Sequence variants of a minibinder against a HIRAN domain-containing protein

The target is a bacterial HIRAN domain-containing protein.

Target sequence: MKPHKTQTLFLAWQDYKSRLWFPIGRLTFDGKRYQFVYLKGGKDAERKSGFKPLVCFPQWDEVYYSNHLFPVFANRLMSRSRPEYKNFVKRLNIPFDKEDPMVLLARSEGKRETDALTVFPFPEVNEEGKYELCFFAHGLPYLPKGAISRIEKFQVGDKLWLAHEFQNEYDPKALAFTTQEHYIVGYCPRYLLSNVFDILMQSPELVDVRVEHINHSSIPLRFRLLCKMTYSTLDGLQPFSQTEYQPIVTNKN

Starting binder sequence: MKRRALVIVQFEDSEDDLKIEVKELPVYSDESEEIAMKIAREASEKHGRKVKRTSVRYFPPGNEA

Folding the sequences together gives this model.
């Protein structure tokens, strides 16, 4: 029986007025209990944009534990008792033998219409020692019909190339995915941009993006194009090691 | 550092993008953005079209992508 690897997710908040985006919290699961802590980025969000602690986590400097997934996260997932649950998991392209709440949160990004919170994972390390994660390409509803048609023709394993769209009205660091014939077919999630840019500035070949799955046209565009990104960091640096990702609380575990 | 790159110019009134290869473009910098914007402005004037967005794609060193 293999020990459970600690799963790590980050929680981010976006202030739509300023368009600023902040990592505010970290959720971990060690196989027995969940832990939540606020990140230093949460204090940046408070200072710059008026973010307040979540009701369920009222203290900035506390470590929260639970044997069950905290309701603020659990409520972002469809209940297992609902008849739509199997289709929900299927559209996320998660095998049923790997179905668990942390995996579902990571793949769905935990988005709800009622708040500006997003969940995303710390990447896994694959057998080659590279960081690896899967995500749905962003921005598909804003693509022209020709690009949507191009997506329908992908095969699993097709390469996507990163293009910097520096005139993007939402984010000057936006990275578009392009095909060999240069269609823009989606966008890299915002939560990856700060880490991926550092790597791309040194060597674009250290980042590889491939089509992992294409869902049927009956599936909403948000869940249409599943991508797998693999990358290496330089000098042994971990992704998400910037100051804003550091816990406010240290040494209290 | 400089790389061979593709500047992609999207026009407001067309789905046909203009693709311009640049032999040596600084990698992901304010300078690369300035160069790409100059290329986009020149393309806008040449083609008589208003630019919607400009993007840059870098090729790996040595072999073609």

Every structure and binding effect described here is computed, not measured.

If you replace D with P at position 17 of the binder, predicted binding goes up sharply. Neither residue makes a lasting contact with the target from this loop, so the contacts at this position do not explain the gain. Proline restricts the backbone and may hold the loop in a useful shape. This candidate becomes the parent sequence, on which further replacements are made.

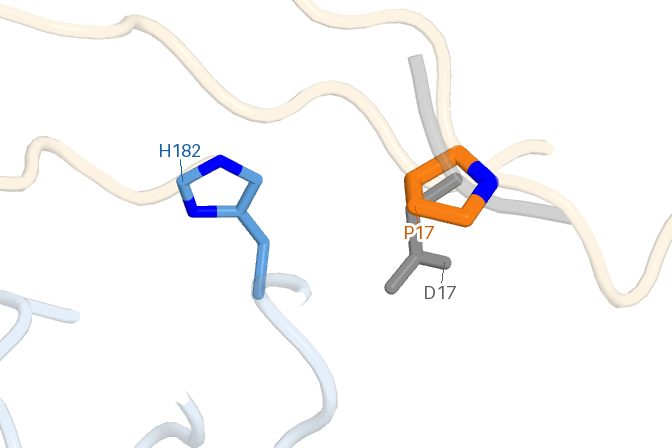
D to P at position 17 near target H182, with the old side chain gray, the new one orange and target residues blue. Only one of the repeated predictions is pictured each time, with dashes for its possible hydrogen bonds; the discussion ignores those that don't recur across predictions.

Under Q to E at position 10 and Y to E at position 28, the modelled affinity moves far downward. Binder Y28 lies against target H164, F197, L200, M201 and P204, whereas E28 loses this largely hydrophobic patch, and the binder shifts on the target. Position 10 has no stable contact either way. Trading the ring for a charge is the likelier cause, though the replacements are not separated. The parent stays.

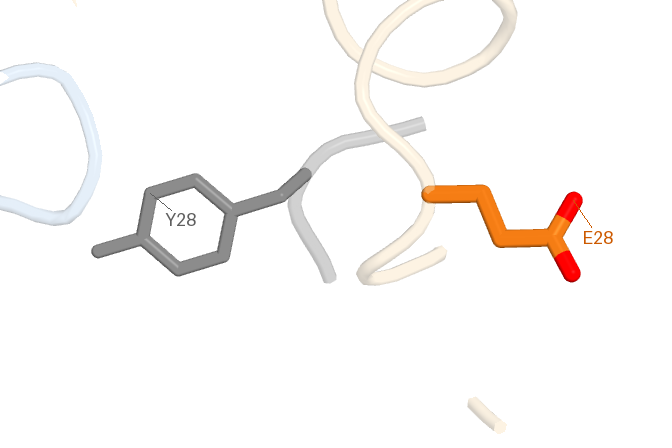
Y to E at position 28, with the old binder laid onto the new pose and no target residue close enough to draw.

R to K at position 53, compared with the parent sequence, is predicted to reduce affinity greatly. Both side chains reach from the binder's third strand to form a salt bridge with target E165, and lysine even adds a hydrogen bond to target Y187. These contacts do not account for the drop, although arginine's broad guanidinium group may pair better with the carboxylate. R53 is kept.

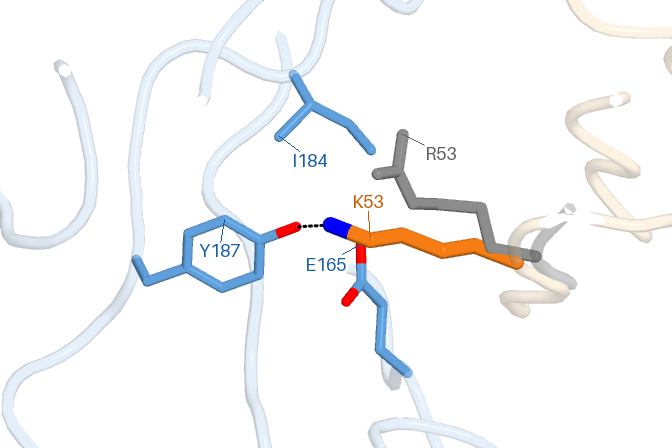
R to K at position 53, with target E165, I184 and Y187.

Our model suggests that Y to A at position 28, together with V to I at position 56, strongly hinders recognition of the target. Of the patch that tyrosine covers, alanine reaches only target M201. In the third strand, I56 retains valine's backbone hydrogen bond to target H164 and its packing against F166. The missing ring again looks responsible, but a cost from isoleucine cannot be excluded. Neither replacement is kept.

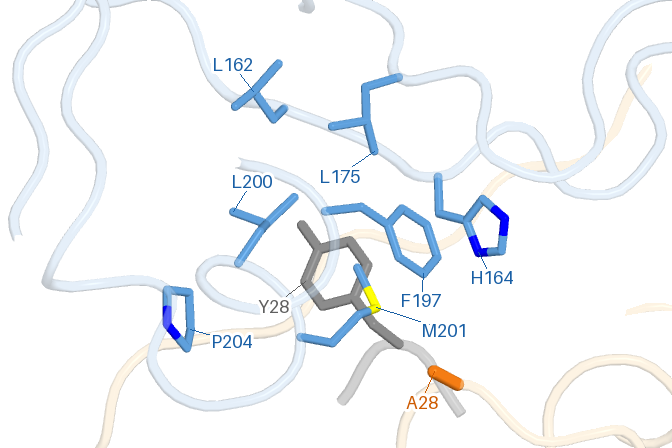
Y to A at position 28, with target H164, F197, L200, M201 and P204.

On the matter of P to A at position 60, predicted binding suffers. The loop proline only grazes target W161 and E205, while alanine settles against E205. Since little direct contact is given up here, the cost may come from a more flexible loop. The parent is unchanged.

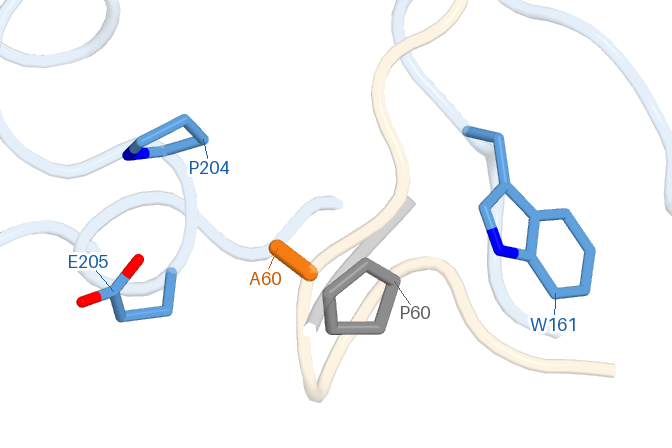
P to A at position 60, with target W161, P204 and E205.

Flagging S to L at position 55 with P to A at position 60: predicted to be much tighter than the parent sequence. In the third strand, serine touches only target E165, while leucine spreads across A163, H164, E165 and I184. Because A60 alone is unfavorable on the same parent, the gain probably comes from leucine burying this surface. Both replacements pass into the new parent.

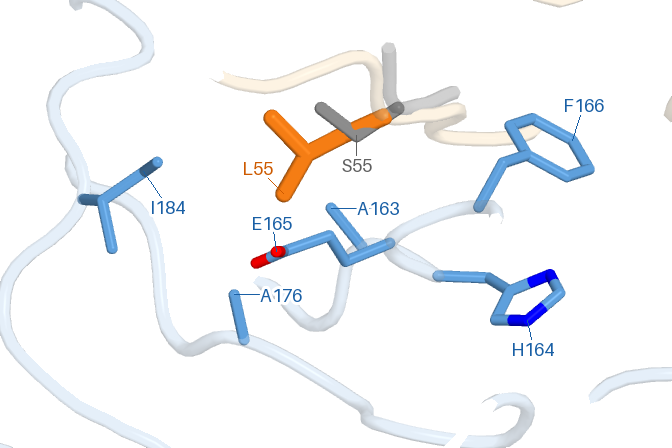
S to L at position 55, with target A163, H164, E165 and I184.

If you change N to E at position 63, computed binding goes down. The asparagine, in the binder's C-terminal loop, has no regular partner, and glutamate only brushes target W161. Meanwhile binder R57 loses its hydrogen bonds to target T178 and T179, and binder D16 its bond to target Y183, which may outweigh the added packing elsewhere. The candidate is set aside.

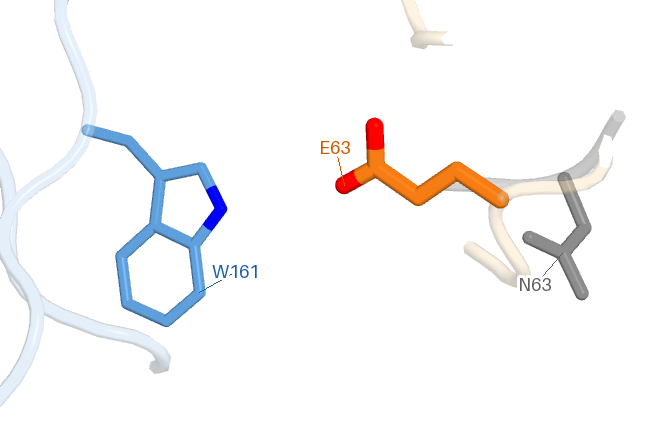
N to E at position 63, with target W161.

Under K to A at position 19, the predicted affinity hardly moves. Both residues rest against target H182 from the second strand, suggesting that lysine's length and charge are dispensable here. The parent keeps K19.

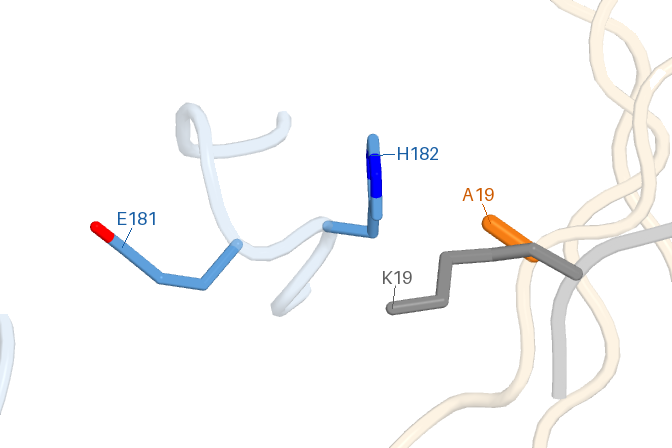
K to A at position 19, with target E181 and H182.

E to D at position 15, compared with the parent sequence, is predicted to reduce affinity. The shorter acid still touches target P144 and G146, keeps the hydrogen bond to the G146 backbone and adds contact with Y183. However, its binder neighbors D16 and P17, which engage Y183 in the parent, both let go of it. Shortening the side chain may pull the loop out of place. E15 stays.

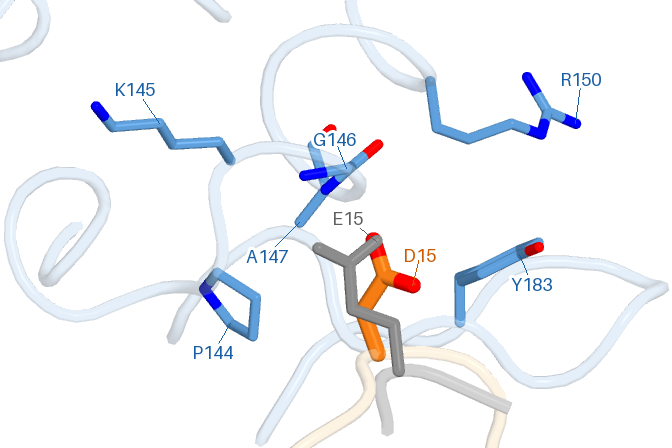
E to D at position 15, with target P144, G146 and Y183.

Our model suggests that E to P at position 33, with L to P at position 55, severely hinders recognition. In the binder's helix, P33 still meets target F166 but loses the hydrogen bond to Q167. P55 retains target E165 and I184 but gives up A163 and H164, and binder T54 loses its backbone bond to target F166. Proline lacks an amide hydrogen and can distort both helices and strands, so either replacement could be costly. Both are dropped.

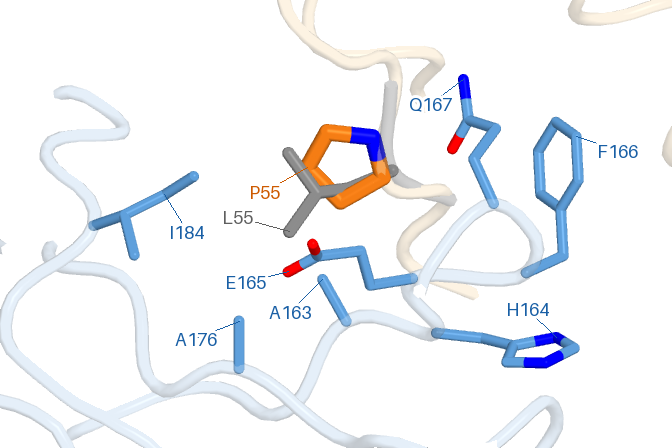
L to P at position 55, with target A163, H164, E165, F166 and I184.

As for K to A at position 19 with Y to H at position 28, predicted binding is essentially unaffected. A19 still touches target H182, and H28 holds on to target F197 and M201 while losing H164. Since A19 alone is neutral, the smaller ring seems an adequate substitute for tyrosine. The parent remains as it is.

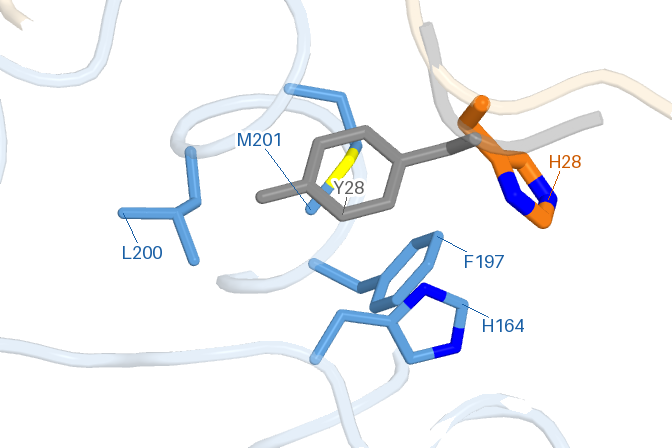
Y to H at position 28, with target H164, F197, L200 and M201.

Flagging L to D at position 55 with A to Y at position 65: expected to be much looser than the parent sequence. Aspartate loses leucine's contacts with target H164 and I184 and puts a negative charge beside E165. The binder's last residue merely exchanges a glancing contact with target H182 for equally light ones with W161 and Q180. Lost packing and repulsion at position 55 are the more plausible explanation. Neither replacement is carried forward.

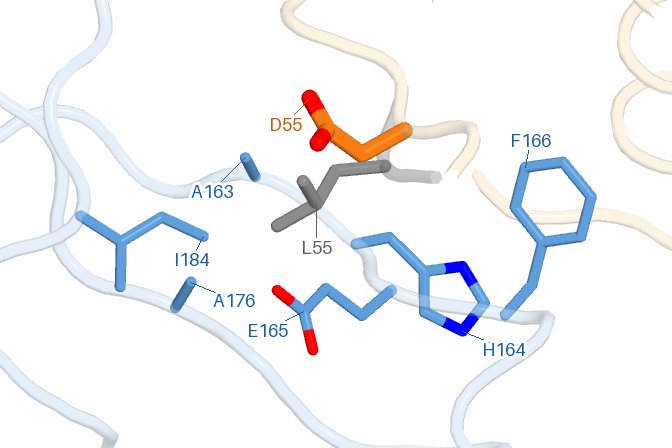
L to D at position 55, with target A163, H164, E165 and I184.

If you make R to K at position 53 in the present parent, which carries L55, predicted binding again falls steeply. Lysine preserves the salt bridge to target E165 and the hydrogen bond to Y187, but lacks arginine's bond to the Y142 backbone. That bond cannot be the whole reason, since the earlier parent lacks it and also favors arginine. The guanidinium's shape may matter in both cases. R53 stays.

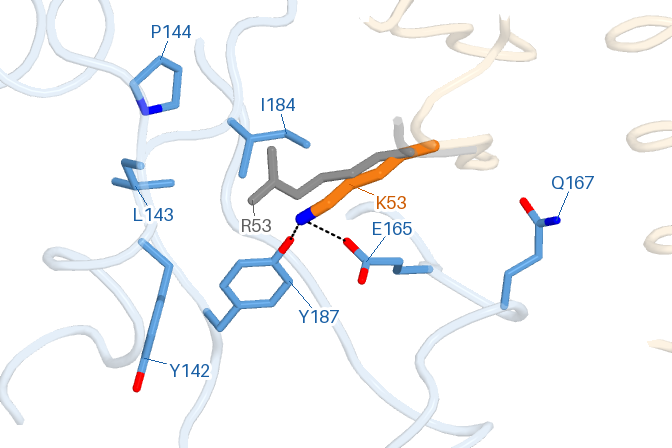
R to K at position 53, with target Y142, E165 and Y187.

Under R to K at position 3 and P to A at position 17, the computed affinity moves sharply downward. Near the binder's N terminus, K3 trades arginine's hydrogen bond to the target Q202 backbone for contact with P204 and a salt bridge to E205. A17 loses proline's packing against target H182 and Y183, and binder D16 also releases Y183. This fits the earlier preference for P17, though position 3 may share the cost. The parent is retained.

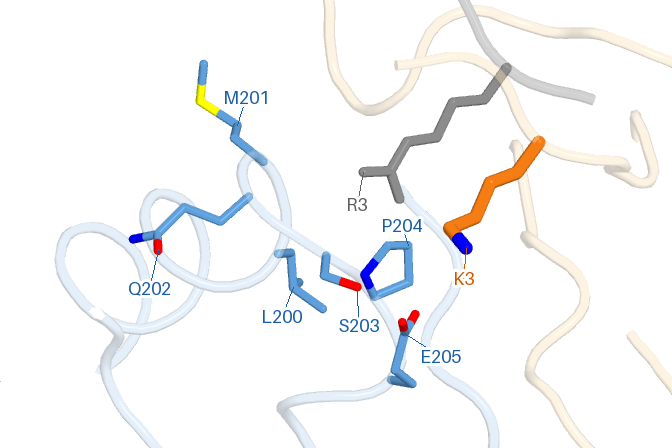
R to K at position 3, with target Q202, P204 and E205.

K to A at position 19 with N to E at position 63, compared with the parent sequence, is predicted to enhance affinity. A19 maintains the contact with target H182, and E63 forms a hydrogen bond to target W161, where asparagine has no stable contact. Binder R3 also gains a bond to the target L200 backbone. Separately, these replacements are neutral and unfavorable, respectively, so the benefit appears to need both, perhaps through a small adjustment that lets the carboxylate reach the indole NH. This candidate becomes the parent.

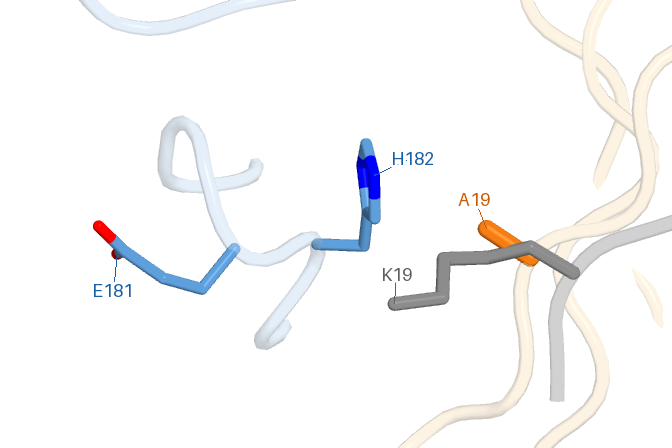
K to A at position 19, with target E181 and H182.

Our model suggests that L to F at position 6, with R to P at position 57, greatly hinders recognition. In the first strand, F6 sits more fully against target H182 than leucine does. R57 lies along target W161, L162 and A163, but P57 reaches only A163. Lost packing and a proline in the pairing strand are likely causes, although neither replacement is tested alone. Both are discarded.

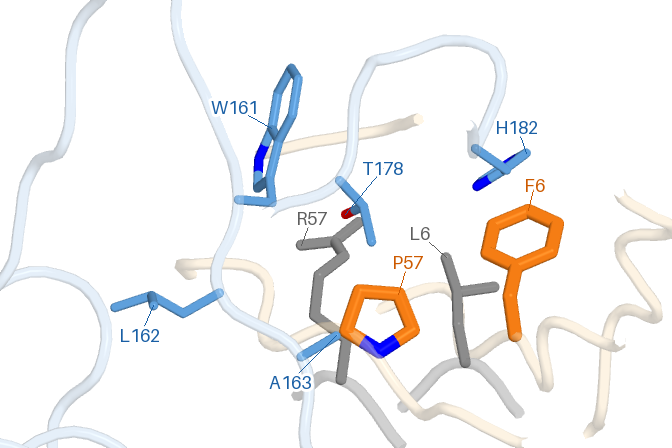
R to P at position 57 and L to F at position 6, with target W161, L162, A163 and H182.

On the matter of L to M at position 6 with P to V at position 17, modelled binding suffers. Methionine makes closer contact with target H182, while valine keeps H182 but loses proline's contact with Y183. Binder R3 also loses hydrogen bonds to the target backbone at L200 and M201. A looser loop without proline would fit, but the two effects cannot be separated. The parent stands.

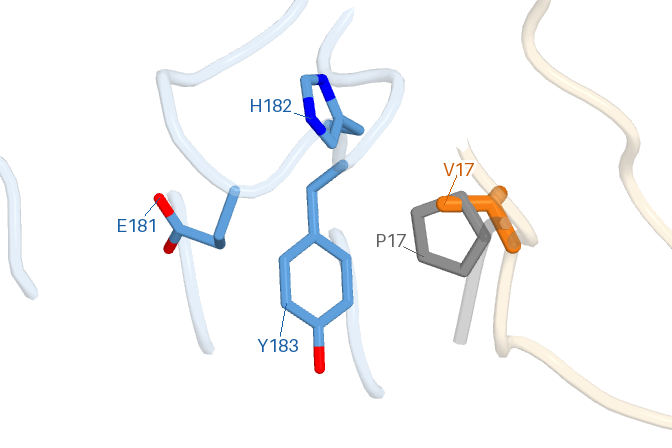
P to V at position 17, with target E181, H182 and Y183.

The best design overall carries P17, A19, L55, A60 and E63. It is predicted to bind far better than the starting sequence, and its interface is modelled with confidence.

Final binder sequence: MKRRALVIVQFEDSEDPLAIEVKELPVYSDESEEIAMKIAREASEKHGRKVKRTLVRYFAPGEEA

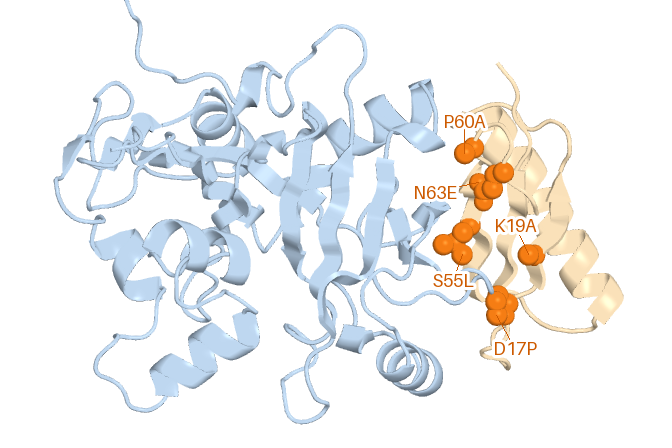
The whole final complex, with the target pale blue, the binder pale orange and the side chains that differ from the start as orange spheres.

The predictions favor a binder whose third strand pairs with the target backbone, binder V56 to target H164. Along that strand they favor arginine at position 53 against target E165, a hydrophobic leucine at 55 over target A163 and I184, and probably a long side chain such as arginine at 57 beside target W161. Position 28 appears to need a ring, tyrosine or histidine, against target F197 and M201, while binder E33, A36 and M37 cover target F166.

In the loops, the predictions favor glutamate at position 15 by target P144 and G146, and proline at 17 against target H182 and Y183. Glutamate at 63 helps only when paired with alanine at 19, and A60 shows no benefit of its own. They argue against lysine at 53 and aspartate at 15 and, on the less direct evidence of paired replacements, against a small or acidic residue at 28, an acid at 55 and proline within the pairing strand.